Interviewer: Which surface does the binder cover on this Acinetobacter bacteriophage protein?

Designer: A patch made mostly of loops, mixing hydrophobic and charged side chains. The binder, a nanobody, meets it mainly through CDR3, with help from its framework. Structures and outcomes here are all computed, so experiments might show something different.

Interviewer: The target sequence is: MQLNSKVAVVGQRLKSTPEDVRSMPMAGAGTLNDGQVACDAGDGVRCSVVGGGLRPIGIVVHQHIGKNGSDSSGKEAYQQYDVPPIMRVGRIWVKPAVPITATGGKVYIRTANATTNNPLGSYQTSATDGTELVGATWDCISNADGMAIVQLRGA

The starting nanobody is: QVQLQESGGGLVQAGGSLRLSCAASGSTFGITIMGWYRQAPGKLRELVAAISSRGFINYADSVKGRFTISRDNAKNTVYLQMNSLKAEDTAVYYCNAIRIRGRRYSDYWGQGTQVTVSS

Modelled complex:
């Protein structure tokens, strides 16, 4: 299956019904940016970066504003006390660490044994060193830029 | 600045009930989420219940069916009705308010109120 050749933007949502995007207060150290996985910070209210056994719950939606921190490359990012938009249900572009070669498979998030090429929070198709983003499935194969669509159903 | 004042804690026998209240004062515009957390000695603080200004509610599993959170938006006050209390509900209960403005939030906590459930 060949996707439309128009440029996909990491964290760009696709129009879908149902859709649930929540502004979630960001707790803790670290940064989140467009298309990255956010976890429950332990209270069902706040979100955080991947780590410490925290449960993945959604994906940061692309937007141009609200980023008050900088990631390790110097790019603007969400940090503690920001309120990033977290998609809980819907369809969204991401950039996996591995090629996506079939639709319908489960989405796993790297939560252990991170490497330079497979950092904590990266998307993968294998459960190895990963935690399932519950209810999420791959909605297309990877495009030429290595991007793919995740369908979220509520973690 | 937001100030949170808790009330309603105390000693109660197992199976009994208490009603906690928490009133927010000061710069209350933009308070979006209010809730109750609790901390028992030697344990981490945990969510009990939270309610958004739009009425979305989240309960900890350990209290579902026994506790009810409600909110009076005009008074910036949140209530926790605690029924069928158990010894494991003994903790200091803290009120929390999250004020969101300009895509940032501020986090406010009360001083806590003790709830003690005796057998």
């Amino acid at each position: 299956m060949q996707l439309n050749s128009k440029v996909a933007v990491v964290g760009q949502r696709l129009k879908s019904t149902p859709e649930d995007v929540r502004s979630m207060p960001m707790a803790g150290a670290g940064t989140l940016n467009d298309g990255q996985v956010a976890c429950d910070a332990g209270d069902g209210v706040r979100c955080s970066v991947v780590g410490g056994g925290l449960r993945p719950i959604g994906i940061v939606v692309h937007q141009h504003i609200g980023k008050n921190g900088s990631d390790s490359s110097g790019k603007e990012a969400y940090q503690q006390y920001d309120v990033p938009p977290i998609m809980r249900v819907g369809r969204i572009w991401v950039k996996p660490a591995v090629p996506i070669t079939a639709t319908g498979g489960k989405v796993y998030i790297r939560t252990a044994n991170a490497t330079t090429n497979n950092p904590l929070g990266s998307y993968q198709t294998s459960a190895t060193d990963g935690t399932e983003l519950v209810g999420a499935t791959w909605d297309c194969i990877s495009n030429a830029d290595g991007m793919a669509i995740v369908q979220l159903r509520g973690a | 600045q937001v100030q949170l004042q808790e009330s309603g804690g105390g000693l109660v026998q197992a199976g009994g009930s208490l009603r906690l209240s928490c009133a927010a004062s000061g710069s209350t515009f933009g308070i979006t989420i209010m809730g109750w957390y609790r901390q028992a000695p030697g344990k981490l603080r945990e969510l009990v219940a939270a309610i958004s200004s739009r009425g979305f509610i989240n309960y900890a599993d350990s209290v579902k069916g026994r506790f009810t959170i409600s909110r009076d938006n005009a008074k910036n006050t949140v209530y926790l009705q605690m029924n069928s209390l158990k010894a494991e509900d003994t903790a200091v209960y803290y009120c929390n308010a999250i004020r969101i403005r300009g895509r940032r939030y501020s986090d406010y906590w009360g001083q806590g109120t003790q709830v003690t459930v005796s057998s």

Numbering runs sequentially along each chain, without an antibody scheme. What does the binder's R104N+Y105E+D107Y do?

Designer: In CDR3, R104 and D107 form salt bridges with target D82 and R46, while Y105 lies against target P25, M26 and Y81 through V83. The variant ranks far lower, with no reliable docking. Losing the ring and both charge pairs plausibly explains it.

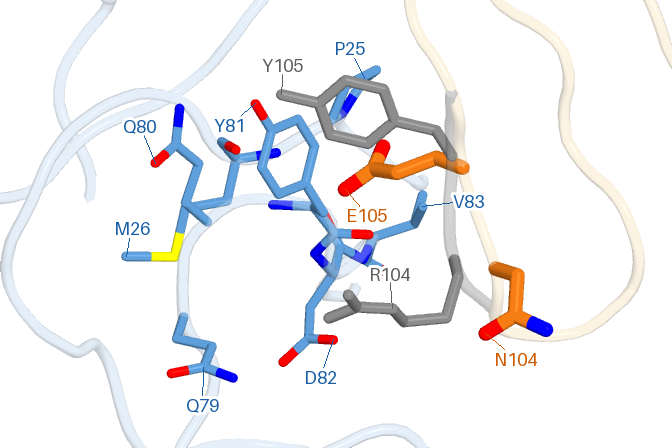
Y105E and R104N near target P25, Y81 and D82, with old side chains gray, new ones orange and target residues blue. Dashes in these pictures mark polar contacts in a single prediction; some don't hold up in repeat predictions, and the text doesn't count them.

Interviewer: What about I33L+R103Y+Y105M?

Designer: I33, in CDR1, touches target V45; R103 meets target I65 and G66; Y105 sits centrally. This is a large predicted loss. The nanobody shifts, placing M105 against target A27, G28 and S48, so the original fit may depend on these side chains.

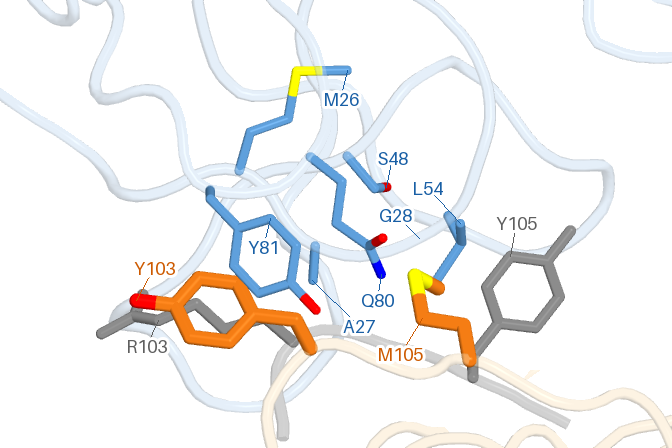
Y105M and R103Y with target A27, G28, Q80 and Y81.

Interviewer: And I100D+Y105Q+D107Q?

Designer: I100 rests on target V83, Y105 beside it, and D107 pairs with target R46. The variant is a much poorer predicted binder, without a dependable placement. Polar replacements probably suit the hydrophobic patch badly.

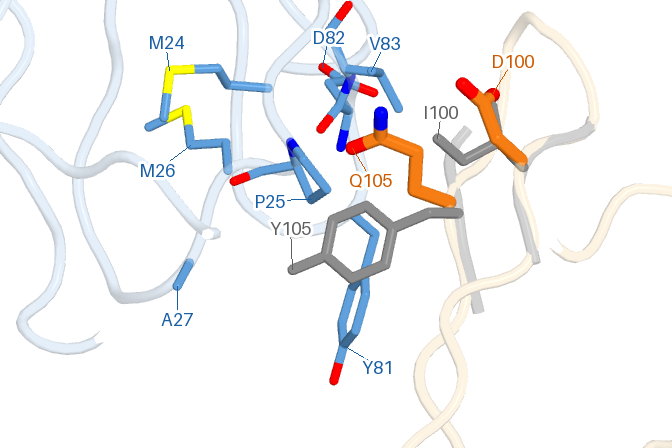
Y105Q and I100D near target P25, M26 and V83.

Interviewer: How does R103H fare?

Designer: R103 touches target I65 and G66 and bonds backbone to backbone with target V83. Histidine ranks higher and becomes the running best. It keeps those contacts, while Y105 loses touch with target D82, so the contacts don't explain the gain.

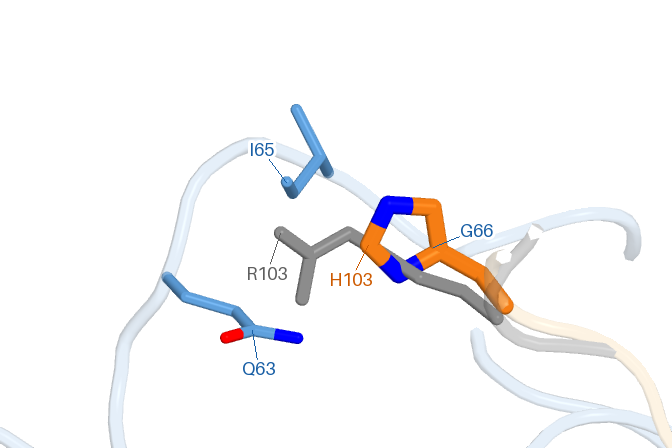
R103H beside target I65 and G66.

Interviewer: What follows from I33A+I98G+H103R?

Designer: I33 covers target V45, I98 meets target P25 and R46, and H103 lies against target I65. The step is predicted to be very damaging, leaving the binding mode uncertain. Arginine at 103 docked in the starting design, so the two shortened isoleucines are likelier causes.

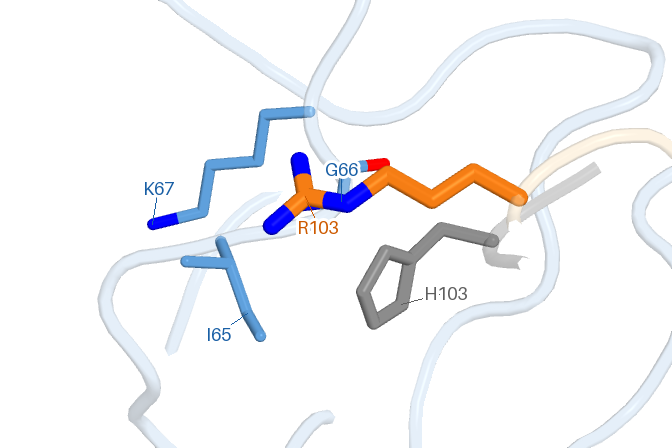
H103R near target I65, G66 and K67.

Interviewer: And R54D+F56H+I100Y?

Designer: R54 and F56, in CDR2, have no consistent partners; I100 touches target V83. This is a predicted gain, and all three carry forward. H56 hydrogen-bonds to target R22, Y100 stays on V83, and D54 remains free. Binder N58 gains a bond to target G44, while H103 loses its backbone bond. The added CDR2 contacts may help, though no mutation is isolated.

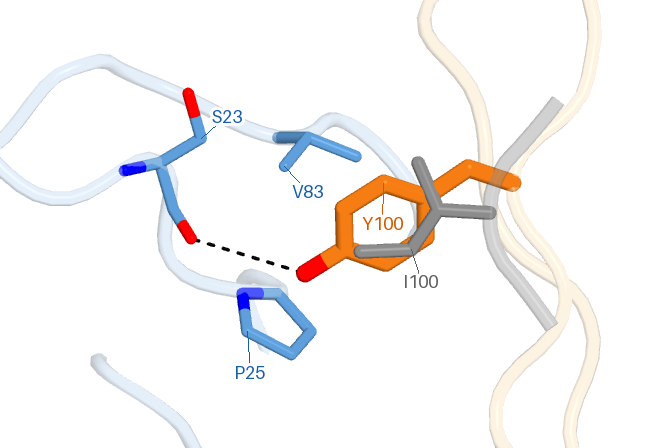
I100Y with target S23, P25 and V83.

Interviewer: What happens with Y100L+R104L+Y105I?

Designer: Both tyrosines touch target V83, and R104 pairs with target D82. The step is predicted to weaken binding greatly, and no convincing complex emerges. Hydrophobicity alone apparently cannot replace the rings and charge.

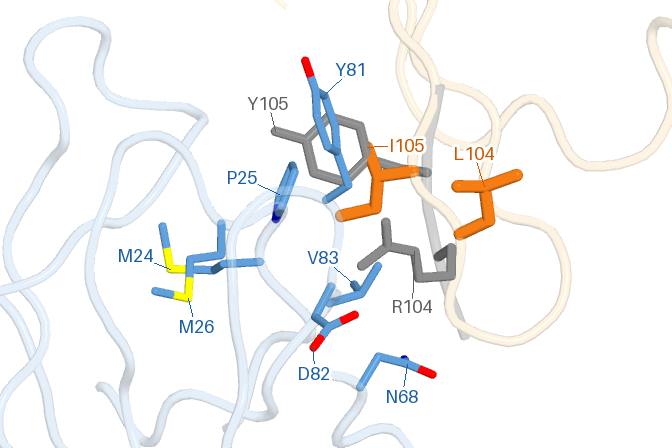
Y105I and R104L near target P25, Y81 and D82.

Interviewer: How about I98H+H103V+Y105K?

Designer: I98 and Y105 both contact target P25, and H103 meets target I65 and G66. It ranks far lower, with no trustworthy arrangement. Polar or charged groups may fit poorly around that proline.

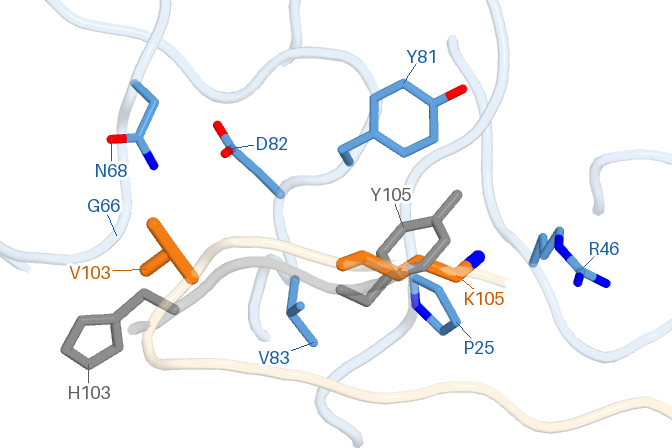
Y105K and H103V near target P25, G66 and Y81.

Interviewer: And I33L+Y100R+R104K?

Designer: I33 spans target P25 and V45, Y100 covers target V83, and R104 bonds to target D82 and the Q80 backbone. The predicted loss is large and the docking unresolved, even with Y105 intact. Lysine keeps the charge but may not reproduce arginine's hydrogen bonds; either accompanying mutation could also be responsible.

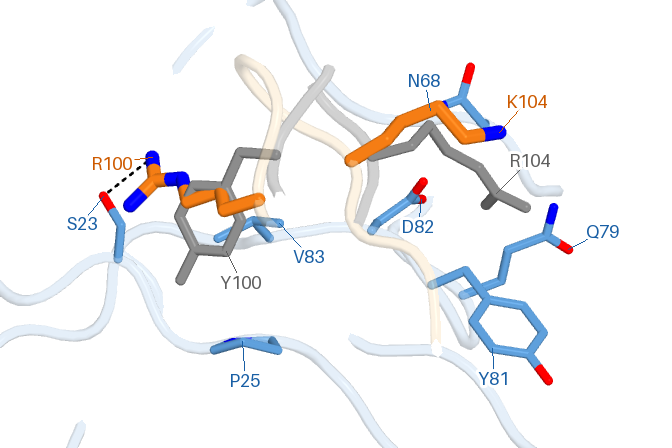
R104K and Y100R near target D82 and V83.

Interviewer: What does Y100K+H103K+Y105F give?

Designer: Y100 touches target V83, H103 meets target I65, and Y105 hydrogen-bonds to the backbone of target M26. The result is a far poorer predicted binder with no settled position. Phenylalanine lacks the hydroxyl for that bond, although two lysines near hydrophobic residues could matter as much.

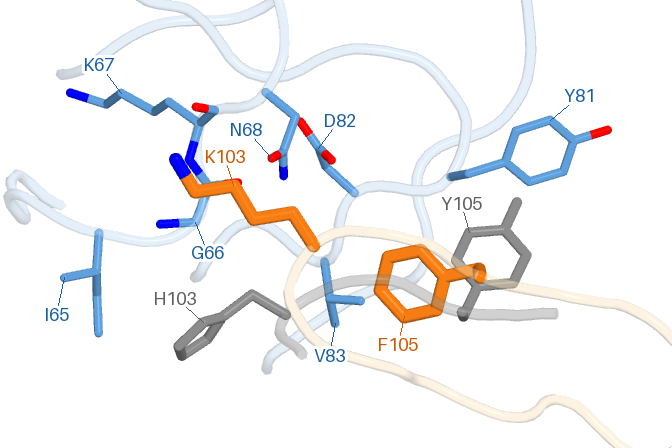
Y105F and H103K near target I65, Y81 and V83.

Interviewer: And N58D+R104Y+Y105H?

Designer: N58 bonds to the backbone of target G44, while R104 and Y105 grip target Y81 and its neighbours. The variant ranks much lower. It docks elsewhere, with H105 against target I141 and Y104 unengaged, suggesting that rings alone don't preserve the grip.

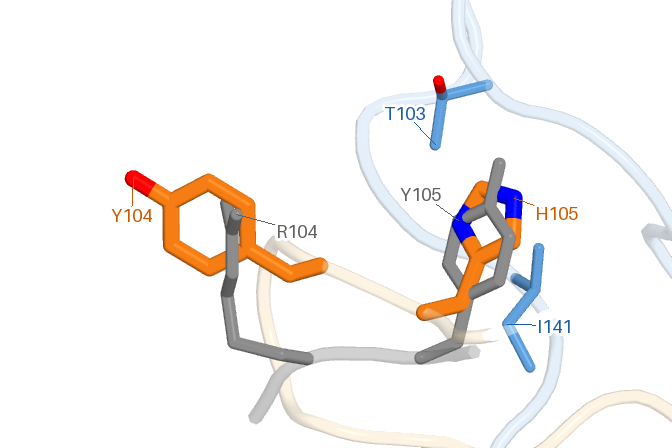
Y105H and R104Y with target T103 and I141.

Interviewer: What about I98L+Y100R+R104E?

Designer: The old residues contact target P25, V83 and D82, respectively. The step is predicted to be highly damaging, and yields no credible docking. Glutamate would face the negative D82, so repulsion may contribute.

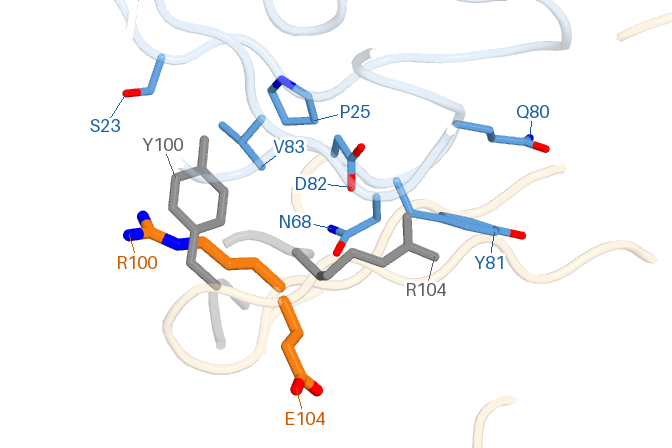
R104E and Y100R near target D82 and V83.

Interviewer: How does N96V+R104T+Y105R fare?

Designer: N96 only grazes target R46; R104 and Y105 flank target Y81. This is another large predicted loss, with the placement unclear. Threonine is probably too short and uncharged to hold target D82, and arginine is a poor mimic of tyrosine.

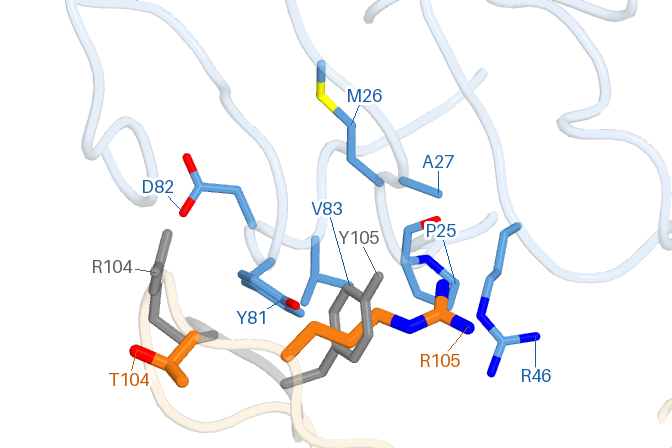
Y105R and R104T near target P25, R46 and D82.

Interviewer: And A50I?

Designer: A50, in CDR2, just brushes target V45. Isoleucine ranks lower, so alanine stays. I50 presses against V45, but binder I33 and L47 lose contact with it. The extra bulk seems to displace its neighbours, despite some added CDR3 contacts.

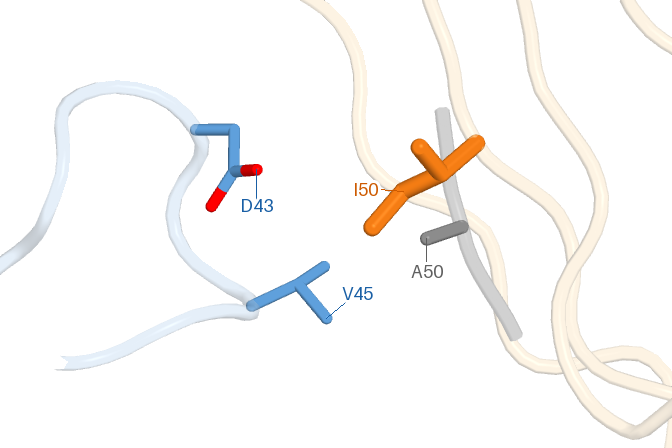
A50I beside target D43 and V45.

Interviewer: What comes of Y100R+Y105S+D107G?

Designer: The tyrosines cover target V83, and D107 pairs with target R46. Predicted binding weakens sharply. The nanobody relocates to target V98 and P99, presumably because too little remains to hold the original site.

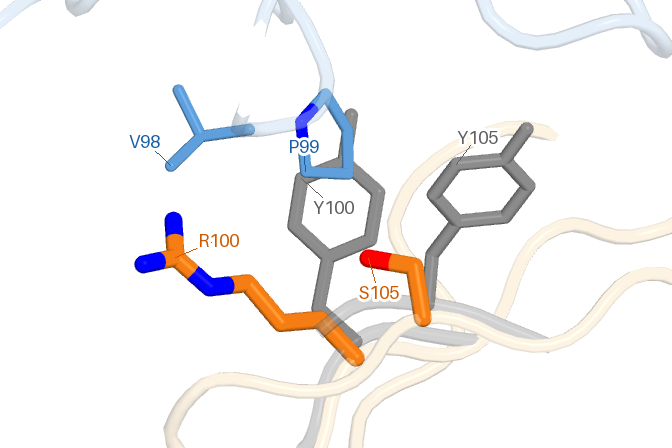
Y105S and Y100R with target V98 and P99.

Interviewer: And N58T+I98M+D107E?

Designer: N58 bonds to target G44, I98 touches target P25, and D107 pairs with target R46. The combination is predicted to be advantageous and becomes the running best. T58 rests against G44, E107 keeps the salt bridge, and M98 reaches target P25, V45 and R46. Flexible methionine may fill that space better, though the credit could be shared.

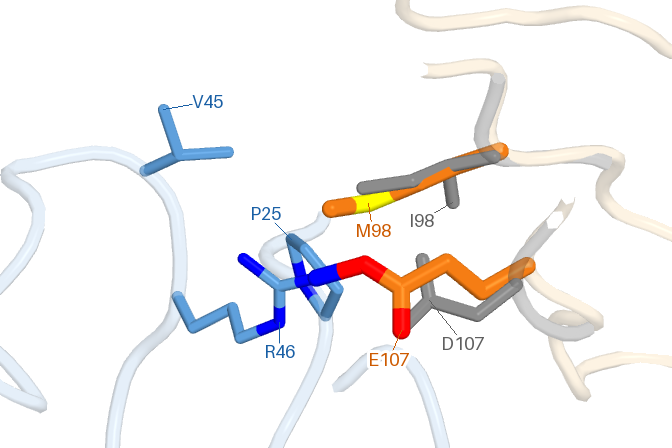
I98M and D107E with target P25, V45 and R46.

Interviewer: What about S52P+Y100F+E107S?

Designer: S52 has no regular partner, Y100 now also bonds to the backbone of target S23, and E107 pairs with target R46. The variant ranks far lower. It moves, putting F100 against target V98 and P99. Losing the hydroxyl and salt bridge may be responsible, or proline may distort CDR2.

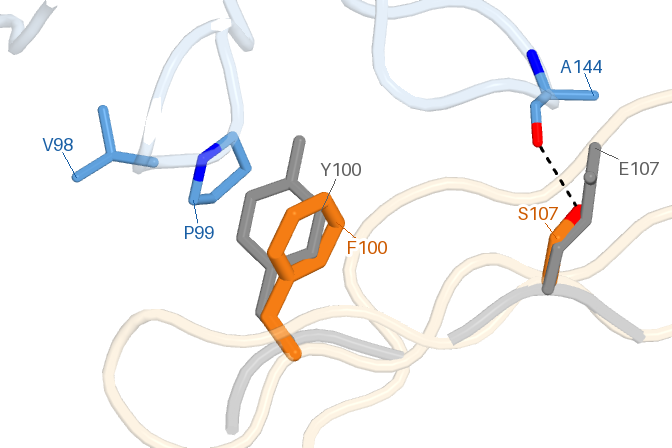
Y100F and E107S with target V98, P99 and A144.

Interviewer: And A50L+T58Y+R104M?

Designer: A50 sits near target V45, T58 touches target G44, and R104 pairs with target D82. It is a much poorer predicted binder, lacking a reliable docked structure. Crowding near V45 and the missing charge are both plausible causes.

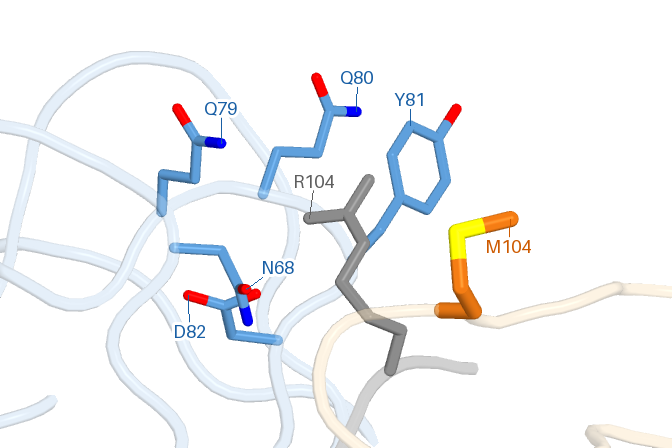
R104M near target N68, Y81 and D82.

Interviewer: Which design comes out best overall?

Designer: The one carrying R54D+F56H+N58T+I98M+I100Y+R103H+D107E, which ranks far higher than the start and has a confidently modelled interface: QVQLQESGGGLVQAGGSLRLSCAASGSTFGITIMGWYRQAPGKLRELVAAISSDGHITYADSVKGRFTISRDNAKNTVYLQMNSLKAEDTAVYYCNAMRYRGHRYSEYWGQGTQVTVSS

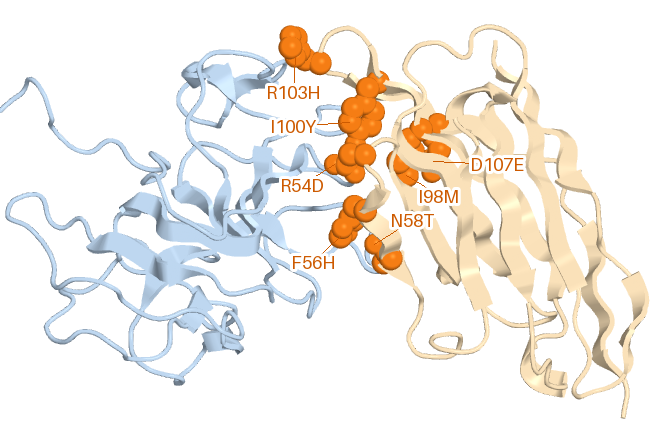
The final complex, with the target pale blue, the binder pale orange and changed side chains as orange spheres.

Interviewer: So what does this target want from a binder?

Designer: The predictions favor Y105 against target P25, M26, Y81 and V83, flanked by two charge pairs: R104 with target D82, and an acidic residue at 107 with target R46. Every step replacing one of these features ranks far lower, although always with other mutations present.

They also favor hydrophobic I33 and M98 over target P25 and V45, Y100 by target S23 and V83, H103 by target I65, and H56 by target R22. Framework Y37 and L47, never varied, contact target D43. The predictions suggest avoiding bulk at binder position 50, charge at 100, and any loss of the central tyrosine or its flanking salt bridges.